# Changes to a minibinder against UPF0102 protein SAMN05421771_0962

The target is UPF0102 protein SAMN05421771_0962.

Target sequence: MIPWPVQEWGIRRLDALAARFGRPTGLPAHLETGLRGEREAFFYLRRVGDTVVARRWTSAKVRGDVDLIAWSGQTLCFVEVKARTARDPFTAESAVDRSKREQLRRLVNVYLKAFEEPARDRIEVRFDVLSVYLLPGGPEFERLEGAFGWYERSNRS

Starting minibinder: MKKMTMEEVHERMKKEPGISDEDIKEGMEKGLKALKAYIAKYGSDQYLSQASLNADLMTFATLSIALKNPEYAYELRLILFDYYLTNQ

Predicted complex (target, then binder):
């Protein structure tokens, strides 16, 4: 279901106010792009019917964060958001590097401890990459479902 | 995940030193007025739950507060996003 236009409109207005009148953050442009990308990803996931249950999820036990966590049907998706301001057909979107994949797996293991066994072992988990292209005509999205799994493959690290 | 209440929204907004109780009360009043005007123009059939209606109310209210306190717009946006996440 599409988030209703009021919510998307309001968030975009708040972002515009923050950019124009907000207190200086010191954030580099690429971090601002990442924040916009996460905003657009949140509404995209709700639009395609996912139930977003966390953003920027962290744990004291493991460094790093998970950009978005969402239920897609009965599959629990851990979504890495990649934001860009241009789409170049000759620039391949990079896979999540090995260090980040290992970090995400550790974070997910901690997240899953909130569920009791045996239900925890029965949860289907998926690691997705959601590319967000912040283009002049509006955002465009590419979702790579199951971009990586629980284990490394020797020829794909 | 625990539902974020309107009282919790209020308390988080007050942590910003330039946002007063009066600002928040006025923003809620303006937000309700804006929601009523929106419904008068477009109807209410799109609101399939109380949660969706409350989310639009909070959107209008938060924007009204931010227009009076634009230097805190980023922080207000974070609060509103947390509200959406917990009140789906």
């Amino acid at each position: 279901m599409i988030p209703w236009p009021v919510q998307e409109w309001g968030i975009r207005r708040l972002d515009a106010l923050a950019a124009r009148f907000g207190r200086p953050t010191g954030l580099p442009a690429h971090l601002e792009t990442g924040l916009r990308g996460e905003r657009e990803a949140f509404f995209y996931l709700r639009r395609v019917g996912d139930t977003v249950v966390a953003r920027r999820w962290t744990s004291a036990k493991v460094r790093g964060d998970v950009d978005l966590i969402a239920w897609s049907g009965q599959t629990l998706c851990f979504v890495e958001v990649k934001a860009r301001t241009a789409r170049d057909p000759f620039t391949a979107e990079s896979a999540v590097d090995r260090s980040k994949r290992e970090q995400l797996r550790r974070l997910v293991n901690v997240y899953l401890k909130a569920f009791e066994e045996p239900a925890r072992d029965r949860i289907e988990v998926r690691f997705d990459v959601l590319s967000v292209y912040l283009l002049p005509g509006g955002p465009e999205f590419e979702r790579l479902e199951g971009a990586f799994g629980w284990y490394e493959r020797s020829n794909r690290s | 995940m625990k539902k974020m209440t309107m009282e919790e929204v209020h308390e988080r907004m007050k942590k910003e030193p330039g946002i007063s109780d009066e600002d928040i009360k006025e923003g809620m009043e303006k937000g309700l007025k804006a929601l009523k005007a929106y419904i008068a123009k477009y109807g209410s059939d799109q609101y399939l739950s109380q949660a969706s209606l409350n989310a639009d109310l909070m959107t209008f209210a938060t924007l009204s507060i931010a227009l009076k306190n634009p230097e805190y717009a980023y922080e207000l946006r974070l609060i509103l996003f947390d509200y959406y996440l917990t009140n789906q």

All structures and outcomes here are computed predictions, and none has been confirmed by experiment.

## Trial 1: D82W

Binder D82, in helix 4, forms a salt bridge with target R55 and changes to tryptophan. The modelled interaction gets stronger, so this variant becomes the parent, the design that the next trial builds on and is compared with.

W82 makes no consistent target contact, while binder K41 and Y42 now lie against target M1. The benefit may be indirect, since the local contacts do not explain it.

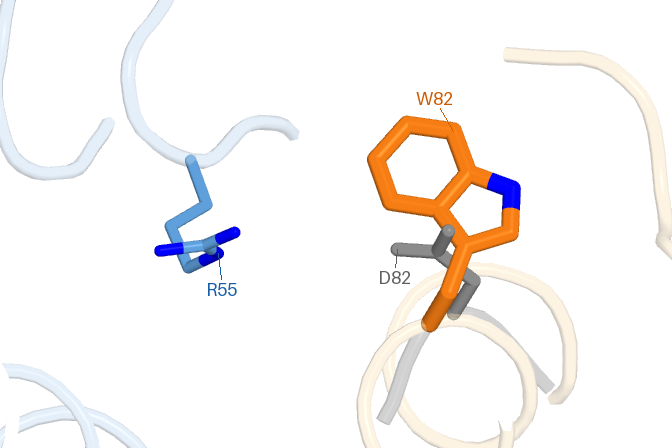
D82W beside target R55, with the old side chain in gray, the new one in orange and the target residue in blue. Each close-up shows one of several predicted models, with close polar atoms joined by dashes; the description keeps to bonds found in a majority of the models.

## Trial 2: E75Q

E75, in binder helix 4, just grazes target R23 in the parent. Glutamine keeps its size but removes its charge. The change is expected to hurt and is dropped.

Q75 has no lasting target partner. The backbone hydrogen bond between binder E71 and target R23 disappears, as do the new contacts with target M1. Because opposite charges attract even without close contact, the glutamate may help position that arginine.

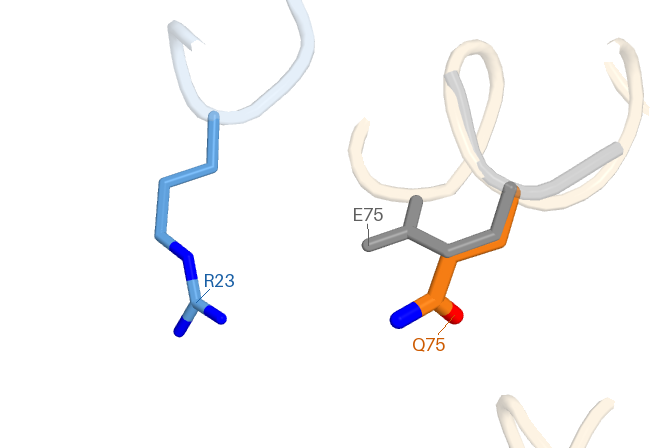
E75Q shown with target R23.

## Trial 3: L63P

Proline replaces L63, which sits in binder helix 3 and nestles against target W9, R13 and L14. The change is predicted to be strongly deleterious, and leucine stays.

The variant cannot be placed reliably on the target, so its contacts are unknown. Proline lacks the backbone amide hydrogen that helical bonding requires, and it probably distorts the helix while also removing leucine's nonpolar bulk.

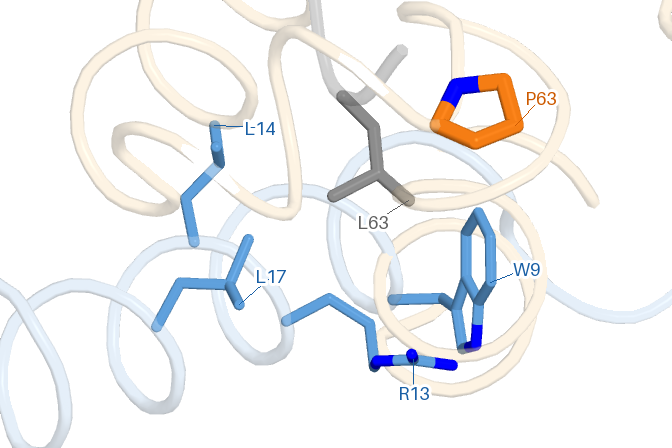
L63P laid onto the parent's pose, with target W9, R13, L14 and L17.

## Trial 4: P70L and F81W

P70, a binder loop residue touching target F21, becomes leucine. F81 in binder helix 4, which contacts target I11, R39, F42, F43 and R55, becomes tryptophan. The pair underperforms in silico and is set aside.

L70 touches target L17 as well as F21. W81 gains target E38 but loses I11 and F43, and binder K41 leaves target M1. The larger ring may fit this hydrophobic patch less well, although the two changes cannot be judged separately.

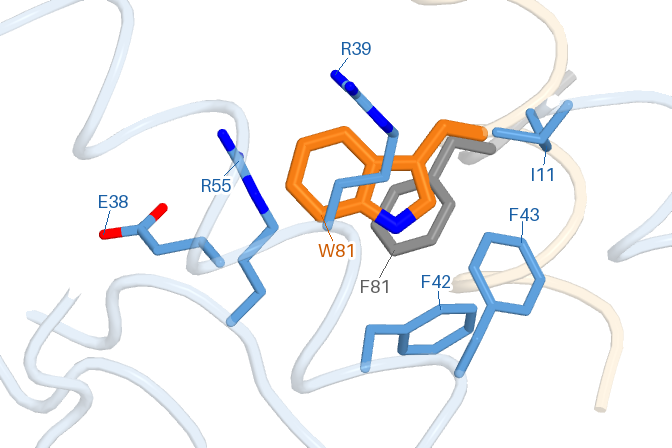
F81W among target I11, E38, R39, F42, F43 and R55.

## Trial 5: Y72D and Q88L

Two binder loop residues change. Y72, which rests on target R23, becomes aspartate. Q88, which touches target F42 and V52 and hydrogen-bonds to the V52 backbone, becomes leucine. The modelled interaction gets much weaker, and neither change is kept.

No dependable arrangement of the complex emerges. Leucine's side chain cannot hydrogen-bond, and aspartate offers arginine no broad ring to lie against, so either loss could contribute.

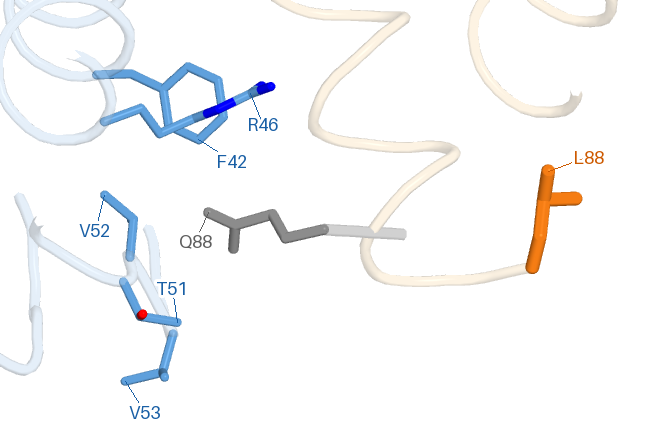
Q88L laid onto the parent's pose, with target F42, R46, T51, V52 and V53.

## Trial 6: Q88I

The binder's terminal Q88 now changes alone, putting isoleucine where glutamine meets target F42 and V52. This is predicted to be deleterious, so the parent stands.

I88 lies against target R46 instead, and binder K41 loses target M1. A likely cost is the hydrogen bond to target V52: an exposed backbone group on a strand suits a polar partner, which a hydrocarbon side chain cannot be.

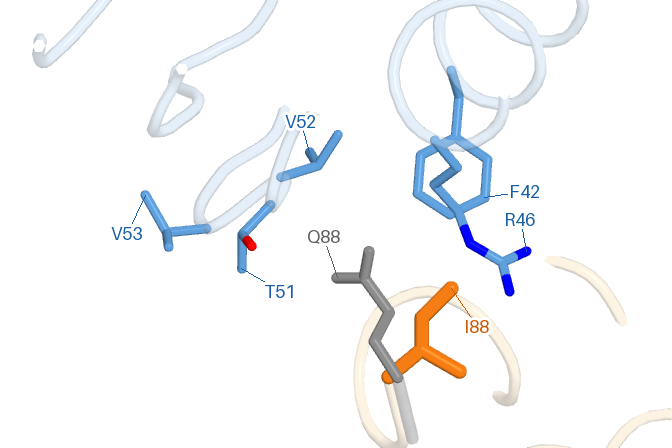
Q88I near target F42, R46, T51, V52 and V53.

## Trial 7: Y84I

Y84, in binder helix 4, sits against target Q7, I11, F42 and F43 and changes to isoleucine. The variant outperforms the parent in silico and takes its place.

I84 keeps the same partners, and binder L80 now also reaches target L14. A compact, fully nonpolar side chain may suit this largely hydrophobic patch better than tyrosine, letting the helix settle against the target.

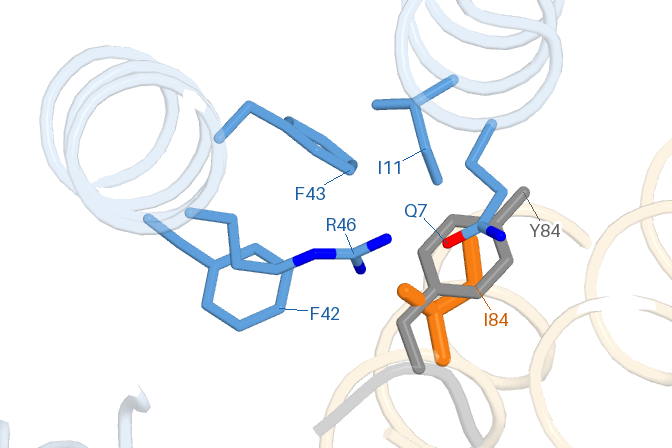
Y84I among target Q7, I11, F42, F43 and R46.

## Trial 8: Y74G

Binder Y74, near the beginning of helix 4, touches target T25. Glycine removes its side chain entirely. The change is predicted to be neutral, and the parent keeps tyrosine.

G74 only brushes target A18, while binder R77 loses target I11 and binder L80 loses target L14. The ring appears to contribute little overall: a visible contact need not be an important one.

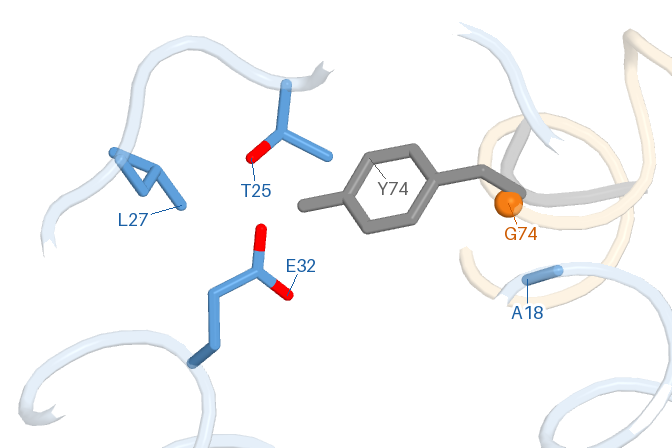
Y74G with target A18, T25, L27 and E32.

## Trial 9: D56E

D56, in binder helix 3, touches target V6 and hydrogen-bonds to target Q7. Glutamate lengthens it by one carbon. The modelled interaction gets weaker, so aspartate stays.

E56 preserves those contacts, but binder Y38 and Y42 lose their packing against target W4, and Y42 also loses a hydrogen bond to it. The extra length may nudge the target's N-terminal segment away from the binder.

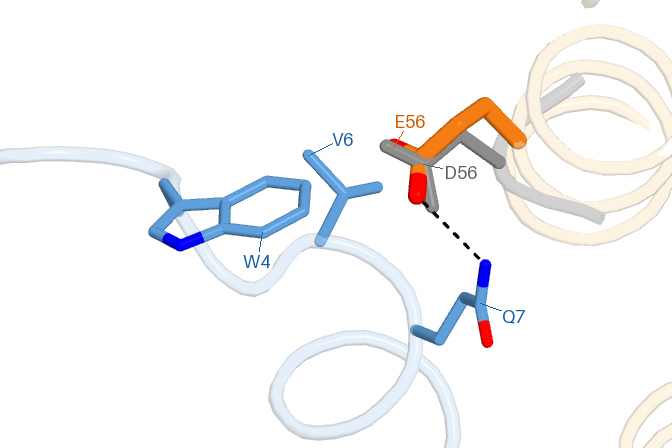
D56E beside target W4, V6 and Q7.

## Trial 10: D56F and W82Q

Binder D56, the partner of target V6 and Q7, becomes phenylalanine, while binder W82, which has no regular target partner, becomes glutamine. Together they are expected to hurt considerably, and both are discarded.

F56 still touches target V6 but has no bond to Q7, and Q82 remains unengaged. Binder Y38 loses target W4, and binder E16 loses its salt bridge with target R23. Crowding at position 56 would agree with the D56E result, but W82Q may share the responsibility.

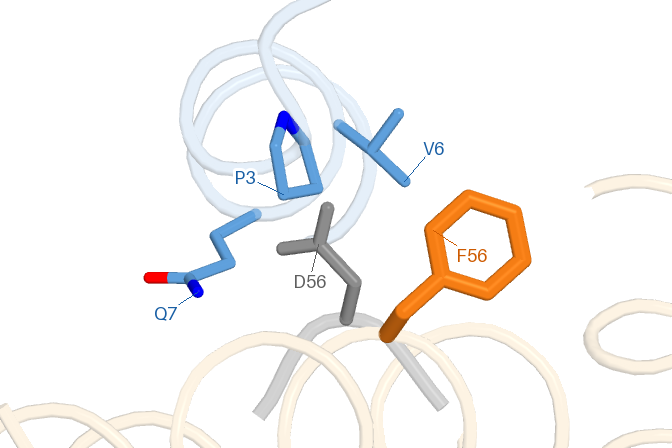
D56F beside target P3, V6 and Q7.

## Trial 11: Y38L and P70S

Y38, in binder helix 2, lies against target P3, W4 and V6 and hydrogen-bonds to the W4 backbone. It becomes leucine, while binder P70, next to target F21, becomes serine. The pair underperforms by a wide margin in silico and is not carried forward.

The complex is too uncertain for its contacts to be read. Leucine gives up a ring and a hydroxyl, and serine may loosen a loop that proline stiffens, but this trial cannot separate the effects.

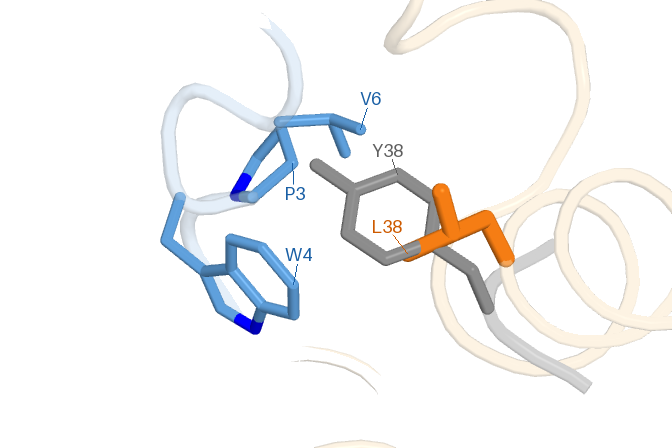
Y38L laid onto the parent's pose, with target P3, W4 and V6.

## Trial 12: L78D

L78, in binder helix 4, makes no persistent contact with the target and changes to aspartate. This is expected to help, and it joins the parent.

D78 has no persistent partner either. Elsewhere, binder P70 gains target L17 and binder Y74 gains target A18, while binder L80 loses target L14. A negative charge may complement nearby target R39 at a distance, though no salt bridge appears to confirm this explanation.

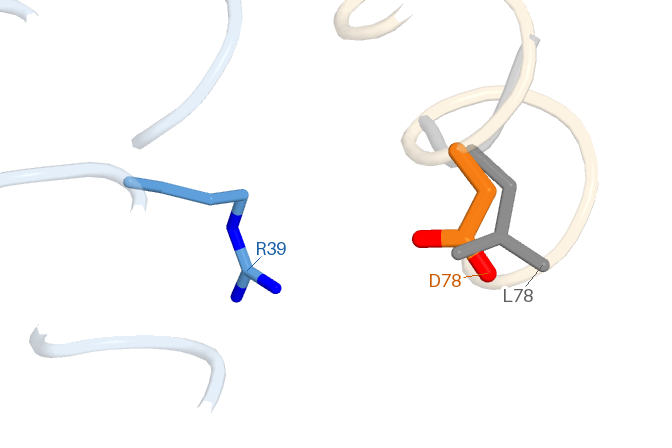
L78D shown with target R39.

## Trial 13: Y38I

Isoleucine replaces binder Y38, which contacts target P3, W4 and V6 and bonds to the W4 backbone. The modelled interaction is about as strong as before, and the parent is retained.

I38 falls out of regular contact. Binder Y42 loses its hydrogen bond to target W4, and binder Q46 and F60 lose target P3 and W4 respectively, while binder L80 regains target L14. Tyrosine thus seems dispensable, which casts suspicion on P70S in trial 11, although leucine and isoleucine need not behave alike.

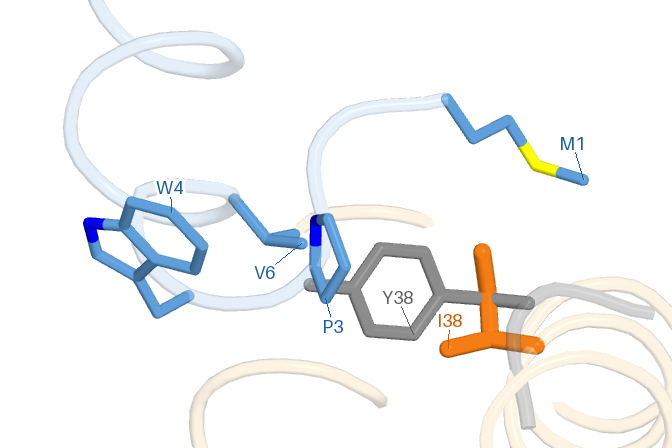
Y38I with target M1, P3, W4 and V6.

## Trial 14: Y74G and W82D

Binder Y74, now against target A18 and T25, becomes glycine. Binder W82, which only skims target R55, returns to aspartate. The combination is predicted to be beneficial, and both changes enter the parent.

G74 has only a glancing contact with target A18, and D82 restores the salt bridge with target R55. Binder T59 gains target Q7, while binder P70 loses target L17.

The salt bridge is a tempting explanation, yet tryptophan is favored over aspartate in trial 1, and Y74G alone is neutral in trial 8. The effects probably depend on each other or on the changes adopted in between, so the credit belongs to the pair.

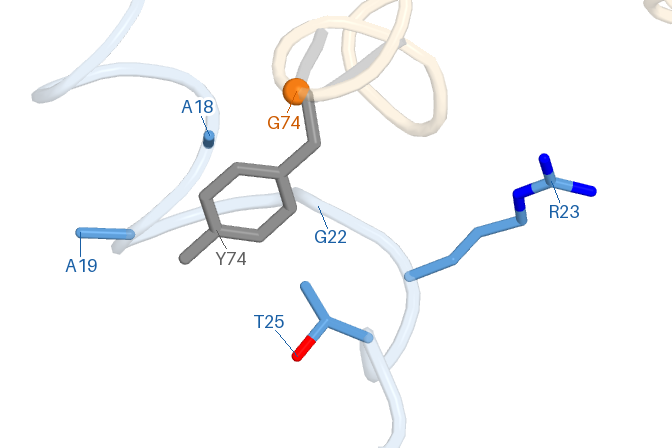
Y74G with target A18, A19, G22, R23 and T25.

## Trial 15: E75D

In this parent, binder E75 forms a salt bridge with target R23. Aspartate shortens the side chain and keeps the charge. The variant performs about equally in silico, so glutamate stays.

D75 maintains the bridge, although binder E16 loses its own to the same arginine. Taken with E75Q, this suggests that charge matters more than length here.

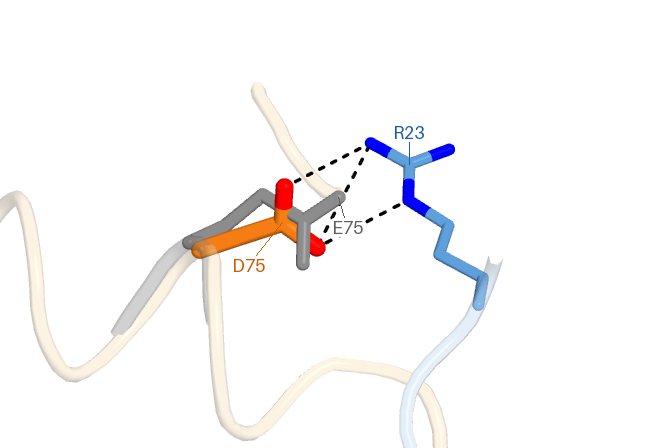
E75D shown with target R23.

## Trial 16: I84R and Q88G

Binder I84, set against target Q7, I11, F42 and F43, becomes arginine. Binder Q88, which touches target F42 and bonds to the V52 backbone, becomes glycine. The modelled interaction gets far weaker, and the pair is dropped.

R84 keeps target Q7 but leaves the hydrophobic residues. It makes a backbone hydrogen bond with target R46, at the price of bringing like charges together. G88 scarcely reaches that arginine, and binder Y38 and K41 lose contacts with the target's N-terminus. Both the misplaced charge and the missing glutamine are plausible causes.

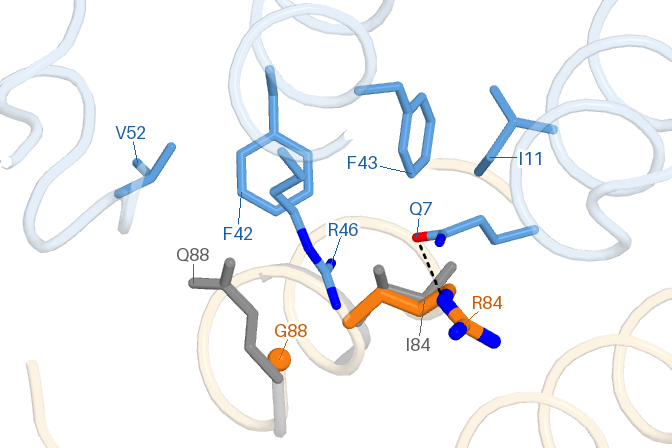
I84R and Q88G with target Q7, I11, F42, F43, R46 and V52.

## Trial 17: Y38H

Histidine, a smaller aromatic residue, replaces binder Y38 against target P3, W4 and V6. The change is expected neither to help nor to hurt, and it is not adopted.

H38 still touches target W4 and V6, without the P3 contact or the backbone hydrogen bond. As with Y38I, that bond appears to add little.

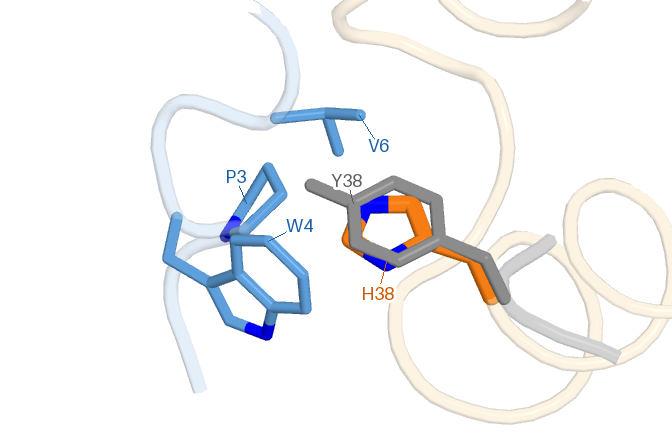
Y38H beside target P3, W4 and V6.

## Trial 18: Y38H and Y72T

Binder Y38, beside target P3, W4 and V6, again becomes histidine, while binder Y72, resting on target R23, becomes threonine. The pair is predicted to be neutral, leaving the parent in place.

H38 touches only target V6, and T72 just brushes target R23. Binder Y42 loses target I2 and P3 and its hydrogen bond to W4. The ring at position 72 seems optional, so the large drop in trial 5 more likely reflects the aspartate, Q88L or their combination.

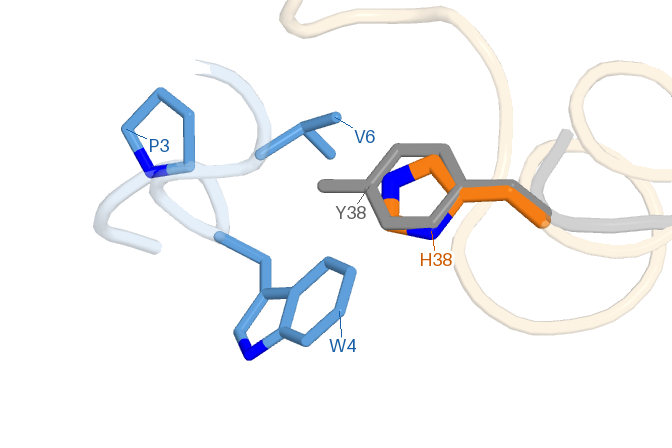
Y38H in the double variant, with target P3, W4 and V6.

## The design carrying Y74G, L78D and Y84I

The best design overall is the parent from trial 14, which far outperforms the start in silico and has a confidently predicted interface. It carries Y74G, L78D and Y84I, with position 82 back at aspartate.

Final sequence: MKKMTMEEVHERMKKEPGISDEDIKEGMEKGLKALKAYIAKYGSDQYLSQASLNADLMTFATLSIALKNPEYAGELRDILFDYILTNQ

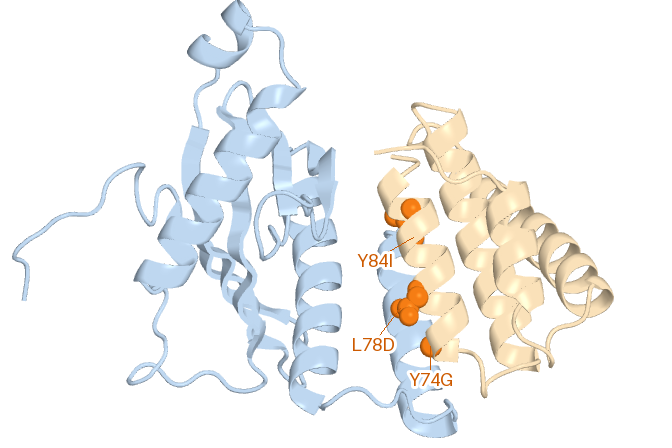
The whole final complex, with the target in pale blue, the binder in pale orange and the side chains that differ from the start as orange spheres.

## What this target wants from a binder

The predictions favor a nonpolar core on binder helices 3 and 4. Binder L63 meets target W9, R13 and L14, while binder F81 and I84 cover target I11, F42 and F43. At position 84, compact isoleucine is preferred to tyrosine.

Around that core, they favor specific polar side chains: a short aspartate at binder position 56 for target Q7, either acid at 75 for target R23, and glutamine at 88 for the backbone of target V52. Aspartate is also preferred to leucine at 78, despite making no lasting contact. The choice at binder position 82 depends on context, and positions 38, 72 and 74 tolerate some smaller residues.

The predictions argue against proline at binder position 63, a longer side chain at 56, removing the charge at 75 and a nonpolar residue at 88. Serine or leucine at 70, aspartate at 72, tryptophan at 81 and arginine at 84 also call for caution, though each appears only alongside another change.